# Nanobody substitutions against an AIG1-type G domain-containing protein

The target is an AIG1-type G domain-containing protein from Percomorphaceae, possibly a single domain of it.

Target sequence: TVKISVVTSGQTFGAHDELLNQLGRKLELLQTDRDRSSVTMLFCPITSRVGSDVEAAMSNLSGTGDQNVILVLMHHTRDPSYSTAGTDWADVYPNVISSVHVLFHESVPGLLTCSQNNMAVDQMLRKL

Starting nanobody, numbered sequentially: QVQLQESGGGLVQPGGSLRLSCAASGSTYDFDVMGWYRQDPGKGRELVALIITPTFNHYAGSVKGRFTISRDNAKNTVYLEMSSLKPEDTAVYYCNALATVGRGLVPSFWGQGTQVTVSS

Predicted structure:
């Protein structure tokens, strides 16, 4: 059983719930408050500026200190081959243990079906 | 269409200083994150420093206090001021720039690299 807390920094149209459901098929997850969790999952939808969106999301979280964070960058696109190359935010924030990228779109229930989303799930499973 | 051009590398003695510059040309993009990476032979690229705004920047622990990143948005240029250089800083330094999202693609651009060698 892995105790997690869940934070979103914007509108995900249910995509973050689908991601949690996929993780829950492989691990027993228990959503708790931050004080009782070992990992905070921060779901950060990207609007136009990745750096600014990440800074805002992390700033809203940073009031309580040392919790380990999985940062989930959620890219709004219908293109399953959308490039997510860029900064590894685990190199920037000491409390971020993993930075993963997922693709979603408001017109597609849940997450896009694509290799990037499958790899993101695998990355998170290895850290949880 | 977009090219990042690095300059300022070279050979310097331990304790010396260098200033790297990287200018973007041919760009119609507004850049969100600009930064410097370095690579030793046989290893992957390591983040050295990045900058988003004058008040939001980050340094690798190994360079903090010795290196300073800055940017000039009017010139689409990022700088790395390197002081108190050590032999361990010897590497190829690469400029990286991440464009703003707005076309369903987040383009990331890399320079060709500039060699920095710190040696007696």
């Amino acid at each position: 059983t892995v105790k997690i807390s869940v934070v979103t920094s914007g509108q995900t149209f249910g995509a973050h719930d689908e991601l949690l459901n996929q993780l829950g098929r492989k691990l027993e997850l228990l959503q708790t408050d931050r004080d009782r969790s070992s990992v905070t999952m921060l779901f950060c939808p990207i609007t136009s500026r990745v750096g600014s969106d990440v800074e805002a999301a992390m700033s809203n979280l940073s009031g309580t200190g040392d919790q380990n964070v999985i940062l989930v960058l959620m890219h709004h696109t219908r293109d399953p081959s959308y490039s997510t190359a860029g900064t590894d935010w685990a190199d920037v924030y000491p409390n971020v243990i993993s930075s993963v990228h997922v693709l979603f779109h408001e017109s597609v229930p849940g997450l896009l079906t694509c290799s990037q989303n499958n790899m993101a799930v695998d990355q998170m499973l290895r850290k949880l | 269409q977009v090219q990042l051009q690095e300059s300022g590398g070279g050979l310097v003695q331990p304790g010396g200083s260098l200033r790297l510059s990287c200018a973007a040309s041919g760009s119609t993009y507004d850049f969100d994150v600009m930064g410097w990476y370095r690579q030793d032979p046989g290893k992957g690229r390591e983040l050295v420093a990045l900058i988003i705004t004058p008040t939001f920047n980050h340094y690798a622990g190994s360079v903090k206090g010795r290196f300073t990143i800055s940017r000039d948005n009017a010139k689409n240029t990022v700088y790395l001021e390197m002081s108190s250089l050590k032999p361990e800083d010897t590497a190829v330094y690469y400029c990286n720039a991440l464009a703003t999202v707005g076309r369903g693609l987040v383009p990331s651009f890399w320079g060709q690299g500039t060699q920095v060698t710190v040696s007696s």

Nothing here has been assayed; all structures and effects on binding are model predictions.

## 1. T100F

The binder's T100, in CDR3, packs against target R49. With phenylalanine there, predicted binding is essentially unchanged relative to the starting design, which remains the incumbent. The ring reaches target S48 as well as R49, suggesting room for bulk in this arrangement but little reward for it.

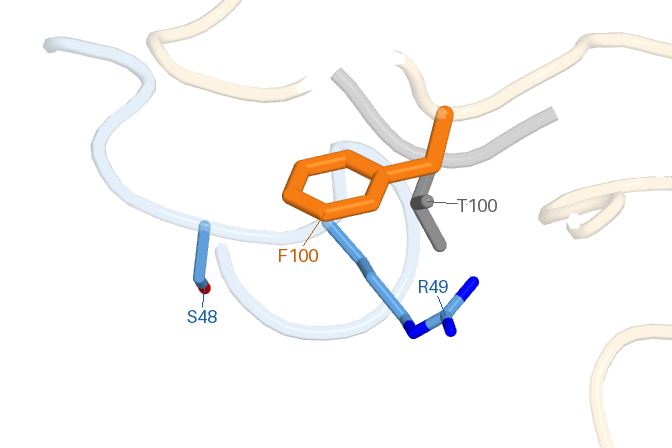
T100F beside target S48 and R49, with the old side chain gray, the new one orange and target residues blue. Here and below, any dashes link polar atoms that lie close in one sampled model; the text follows the consensus of the predictions, so the two can differ.

## 2. I52R, T100S and V101I

In CDR2, I52 rests on target G51 and W89; in CDR3, T100 meets R49 and V101 grazes Y82. Following these substitutions, the complex shows impaired predicted binding. The mutant has no reliable pose. A long, charged arginine may suit the nonpolar G51–W89 patch poorly, but its effect cannot be separated from the others.

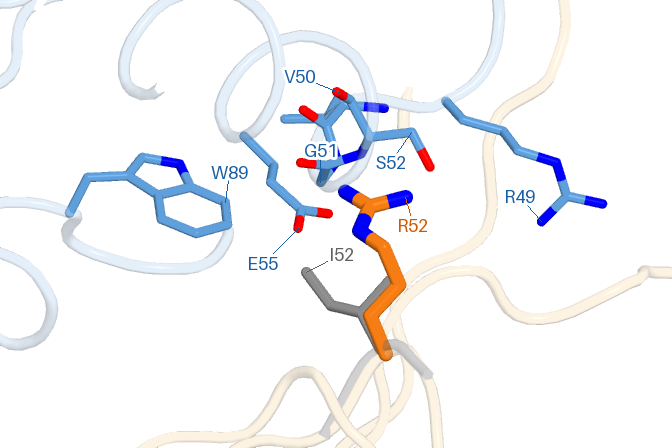
I52R, laid onto the earlier design's pose, near target G51, E55 and W89.

## 3. V33W

V33, in CDR1, lightly touches target G51 and T87. The tryptophan variant is predicted to associate less readily than the incumbent. Its placement is uncertain, but a large indole plausibly overfills a space that accommodates valine.

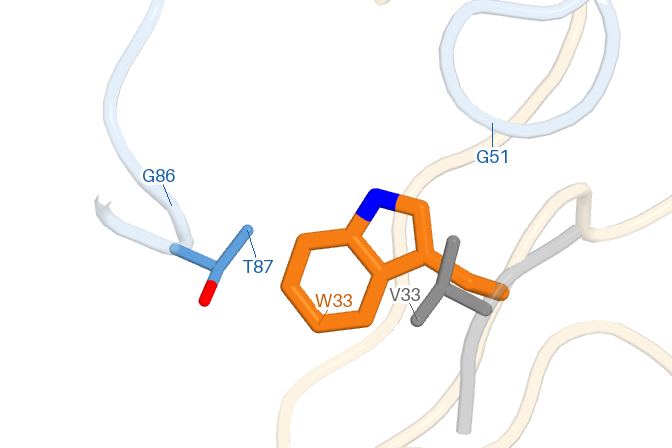
V33W with target G51, G86 and T87.

## 4. G104A

G104, in CDR3, brushes target T77 and Y82. With alanine, predicted binding is weakened, and no dependable complex emerges. The added methyl may crowd the target, or the loop may need a backbone conformation that glycine adopts more easily.

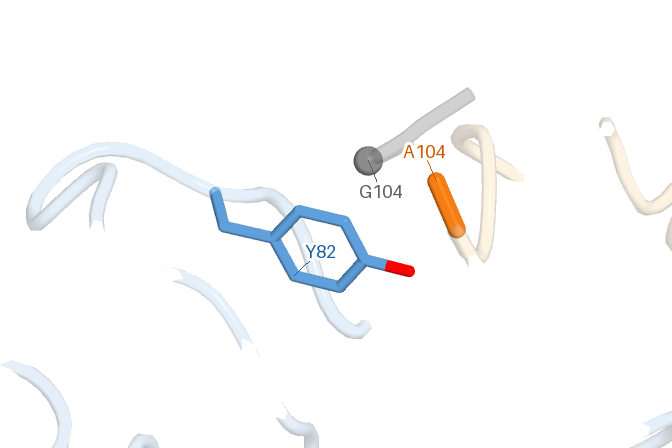
G104A beside target Y82.

## 5. D32Y, T100N and V106H

D32, in CDR1, packs on target R49 and hydrogen-bonds to the backbone of V50 and G51. In CDR3, T100 contacts R49 and V106 contacts Y82. Following these substitutions, computed binding is impaired, and the pose is unresolved. Losing a carboxylate suited to backbone amides could contribute, although no single substitution can be blamed.

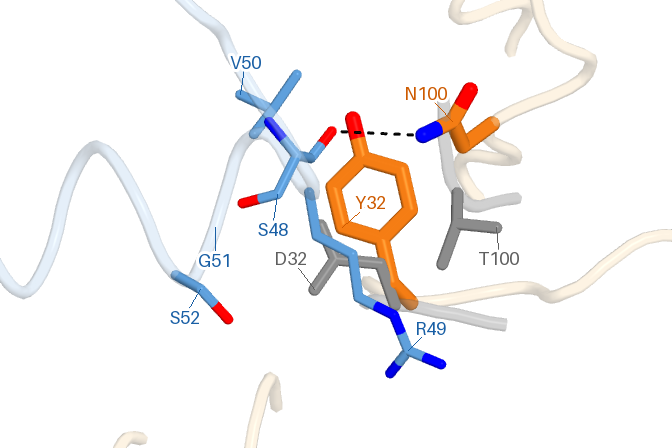
D32Y and T100N along target S48 to S52.

## 6. F56Q, H58R and L105F

In CDR2, F56 lies against target E55 and Y93, while H58 packs on V92 and hydrogen-bonds to the D91 and V92 backbone. L105, in CDR3, skims Y82 and S83. This variant is expected to associate less readily than the incumbent and cannot be positioned with confidence. Exchanging both CDR2 rings for flexible polar chains may loosen their packing, though L105F could also matter.

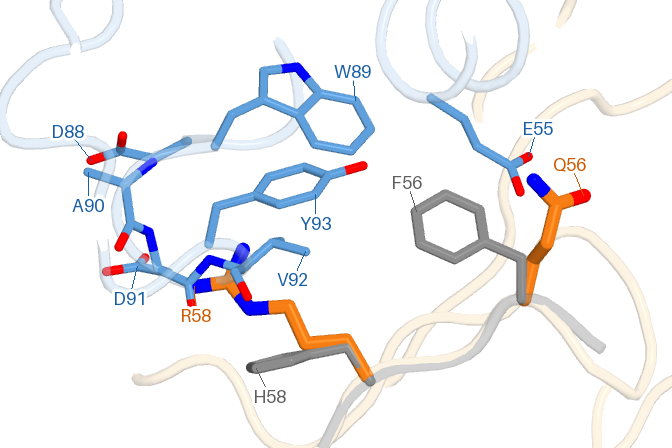
H58R and F56Q, laid onto the earlier design's pose, near target E55, D91, V92 and Y93.

## 7. L105D

The binder's L105 makes only glancing contact with target Y82 and S83. With aspartate, predicted binding is greatly improved, and this mutant becomes the incumbent. D105 touches the same residues just as lightly, so its own contacts do not explain the gain. Elsewhere, binder D32 now packs on target V50 and binder T53 on target S52, hinting that the nanobody settles differently.

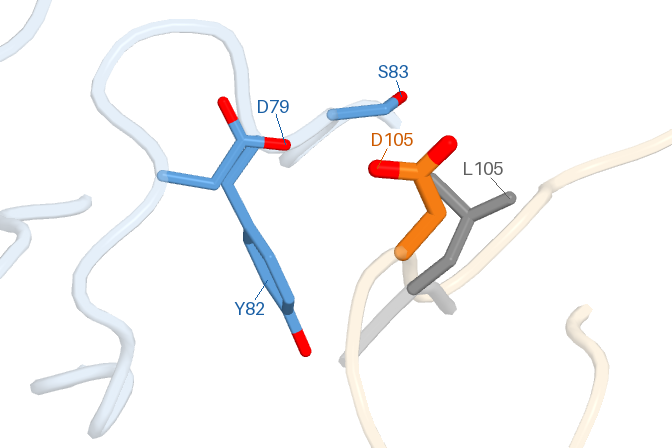
L105D near target D79, Y82 and S83.

## 8. L98E, D105L and P107L

In CDR3, L98 packs on target V50, D105 grazes Y82 and S83, and P107 has no persistent contact. Following these substitutions, the complex shows improved predicted binding. The mutant becomes the incumbent, with position 105 returned to leucine.

E98 lies against target G86 and T87 and hydrogen-bonds to the backbone and side chain of T87, natural partners for a carboxylate. The restored L105 now packs on H75, T77 and Y82, while L107 only brushes Y82. Binder T100 gains packing on S48 and a hydrogen bond to the V50 backbone, and binder R103 reaches H76, although D32 loses its bond to G51. New polar anchoring and the removal of a restrictive proline may together reseat CDR3, but neither is tested alone.

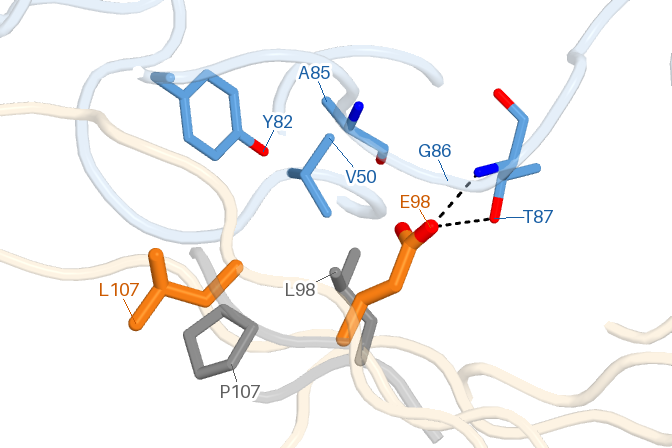
L98E and P107L with target V50, Y82, G86 and T87.

## 9. T100S

T100 now packs on target S48 and hydrogen-bonds to the V50 backbone. The serine variant is predicted to associate far less readily than the incumbent. S100 bonds to the backbone of S48 and V50 but loses the packing. Further along CDR3, G104 loses its backbone bond to target H76, L105 its contact with H75, and V106 its contact with I46. Threonine's methyl group may therefore help brace the loop in this arrangement.

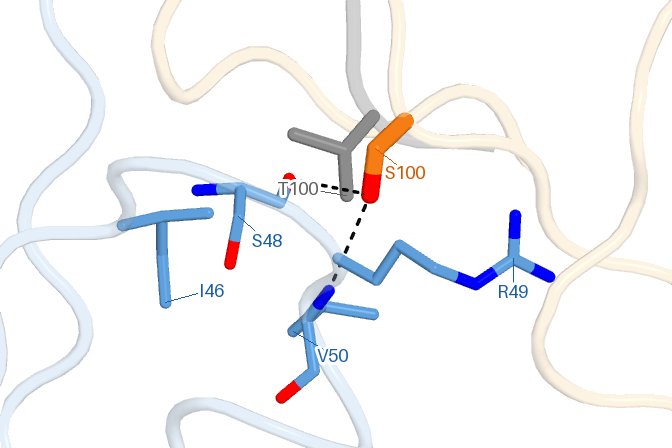
T100S with target I46, S48, R49 and V50.

## 10. D30Y

D30, in CDR1, forms a salt bridge with target R49. With tyrosine, predicted binding is about unchanged, and the incumbent stays. Y30 and binder T100 both pack on R49, while binder F31 loses its backbone bond to R49 and D32 its packing on V50. Aromatic contact with the arginine apparently offsets these losses, so this salt bridge seems replaceable.

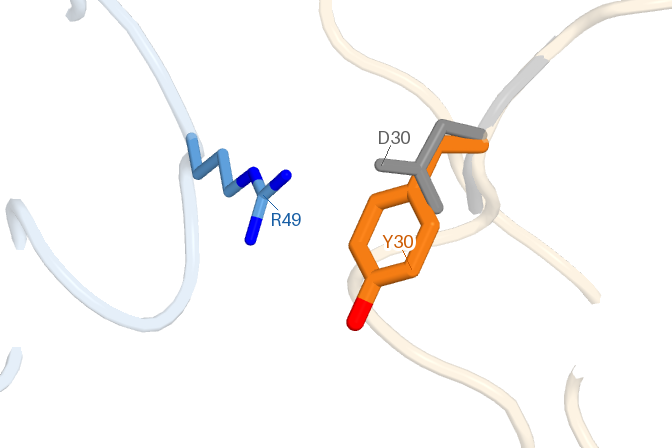
D30Y beside target R49.

## 11. T100Y

The binder's T100 sits against target S48 and bonds to the backbone of V50. Following substitution by tyrosine, modelled binding is severely impaired, with no trustworthy pose. Phenylalanine is tolerated in the starting design, so the rearranged CDR3 may leave less room for a ring, or the extra hydroxyl may fit poorly.

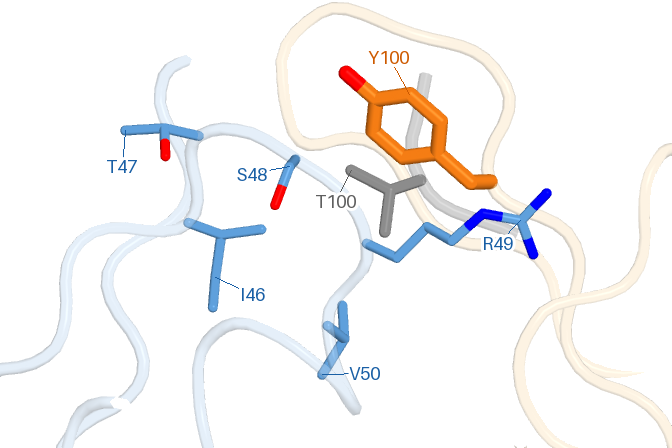
T100Y along target I46 to V50.

## 12. I52P

I52, in CDR2, contacts target G51 and W89. The proline variant is predicted to associate about as readily as the incumbent, which is retained. P52 keeps the W89 contact and binder T53 takes over G51, while binder F56 leaves E55. A compact nonpolar side chain seems sufficient against the tryptophan.

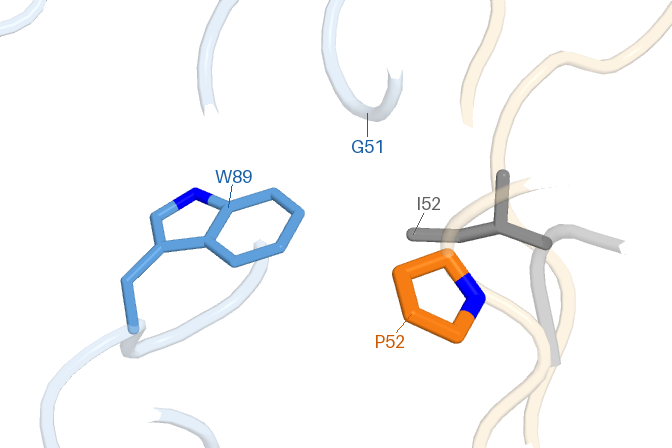
I52P with target G51 and W89.

## 13. D30Q, D32W and V106Y

D30 and D32 both form salt bridges with target R49; D32 also packs on R49 and V50 and bonds to the V50 backbone. V106 nestles against I46, V50 and H75, its backbone bonding to H75 and Y82. With these substitutions, predicted binding is sharply weakened, and no credible pose remains. Since position 30 tolerates losing its charge, the bulky rings at 32 and 106 are likelier causes, though neither is isolated.

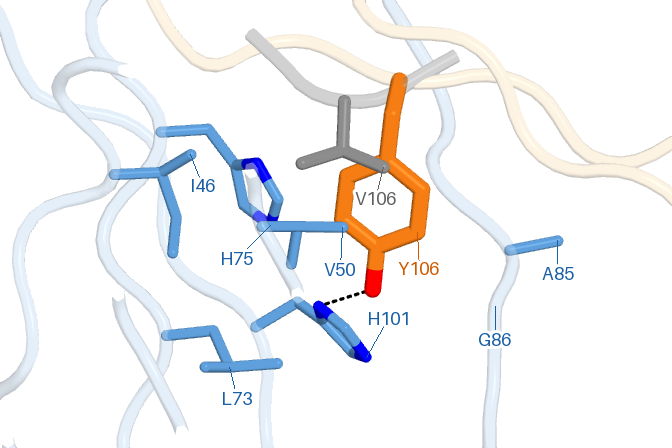
V106Y among target I46, V50, H75 and A85.

## 14. V106K

V106, in CDR3, occupies the largely nonpolar site formed by target I46, V50 and H75. Following substitution by lysine, the complex shows greatly impaired predicted binding. The pose is undetermined, but a long, charged chain probably fits badly here, in keeping with the losses for mutants carrying histidine or tyrosine.

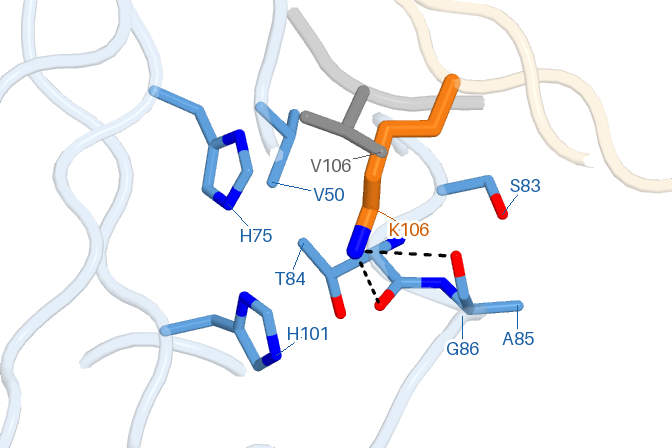
V106K near target V50, H75, A85 and G86.

## 15. R103T

R103, in CDR3, packs on target H76 and forms a salt bridge with target E106. The threonine variant is expected to associate about as readily as the incumbent and does not replace it. T103 packs on H76 and hydrogen-bonds to it, while binder L107 settles against Y82. These contacts may compensate for the lost salt bridge.

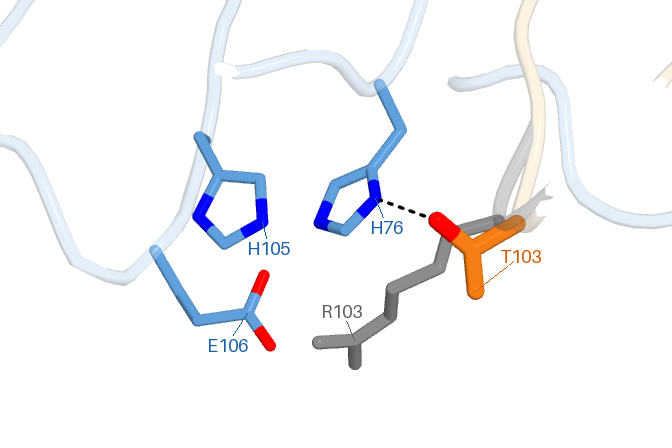
R103T with target H76, H105 and E106.

## The final design and what the target favors

The best design is mutant 8, which differs from the start only by L98E and P107L. It has a confidently modelled interface and far better predicted binding.

Final sequence: QVQLQESGGGLVQPGGSLRLSCAASGSTYDFDVMGWYRQDPGKGRELVALIITPTFNHYAGSVKGRFTISRDNAKNTVYLEMSSLKPEDTAVYYCNAEATVGRGLVLSFWGQGTQVTVSS

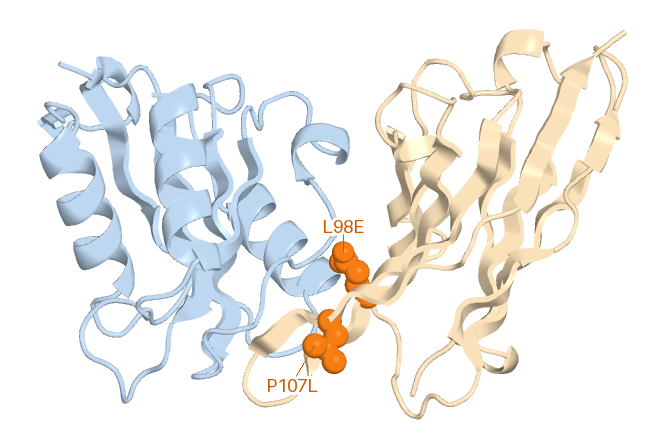
The final complex, with the target pale blue, the binder pale orange and side chains that differ from the start as orange spheres.

The predictions favor a CDR3 fitted closely between the target's I46–V50 segment, H75–T77 strand and Y82–T87 loop. In the binder, this means threonine at 100, glycine at 104 and a compact hydrophobic residue at 106. Glutamate at 98, bonding to target T87, and leucine at 107 are favored as a pair. Leucine at 105 packs well alongside them, although aspartate is preferred in the starting loop.

Outside CDR3, the modelled interface rests on binder D32 against target R49 and V50, small nonpolar residues at 33 and 52 against W89, and binder L47, L50 and H58 against D91 and V92. The salt bridges from positions 30 and 103 appear replaceable when other contacts compensate. The predictions argue against tryptophan at 33, alanine at 104, lysine at 106 and, in the final loop arrangement, serine or tyrosine at 100.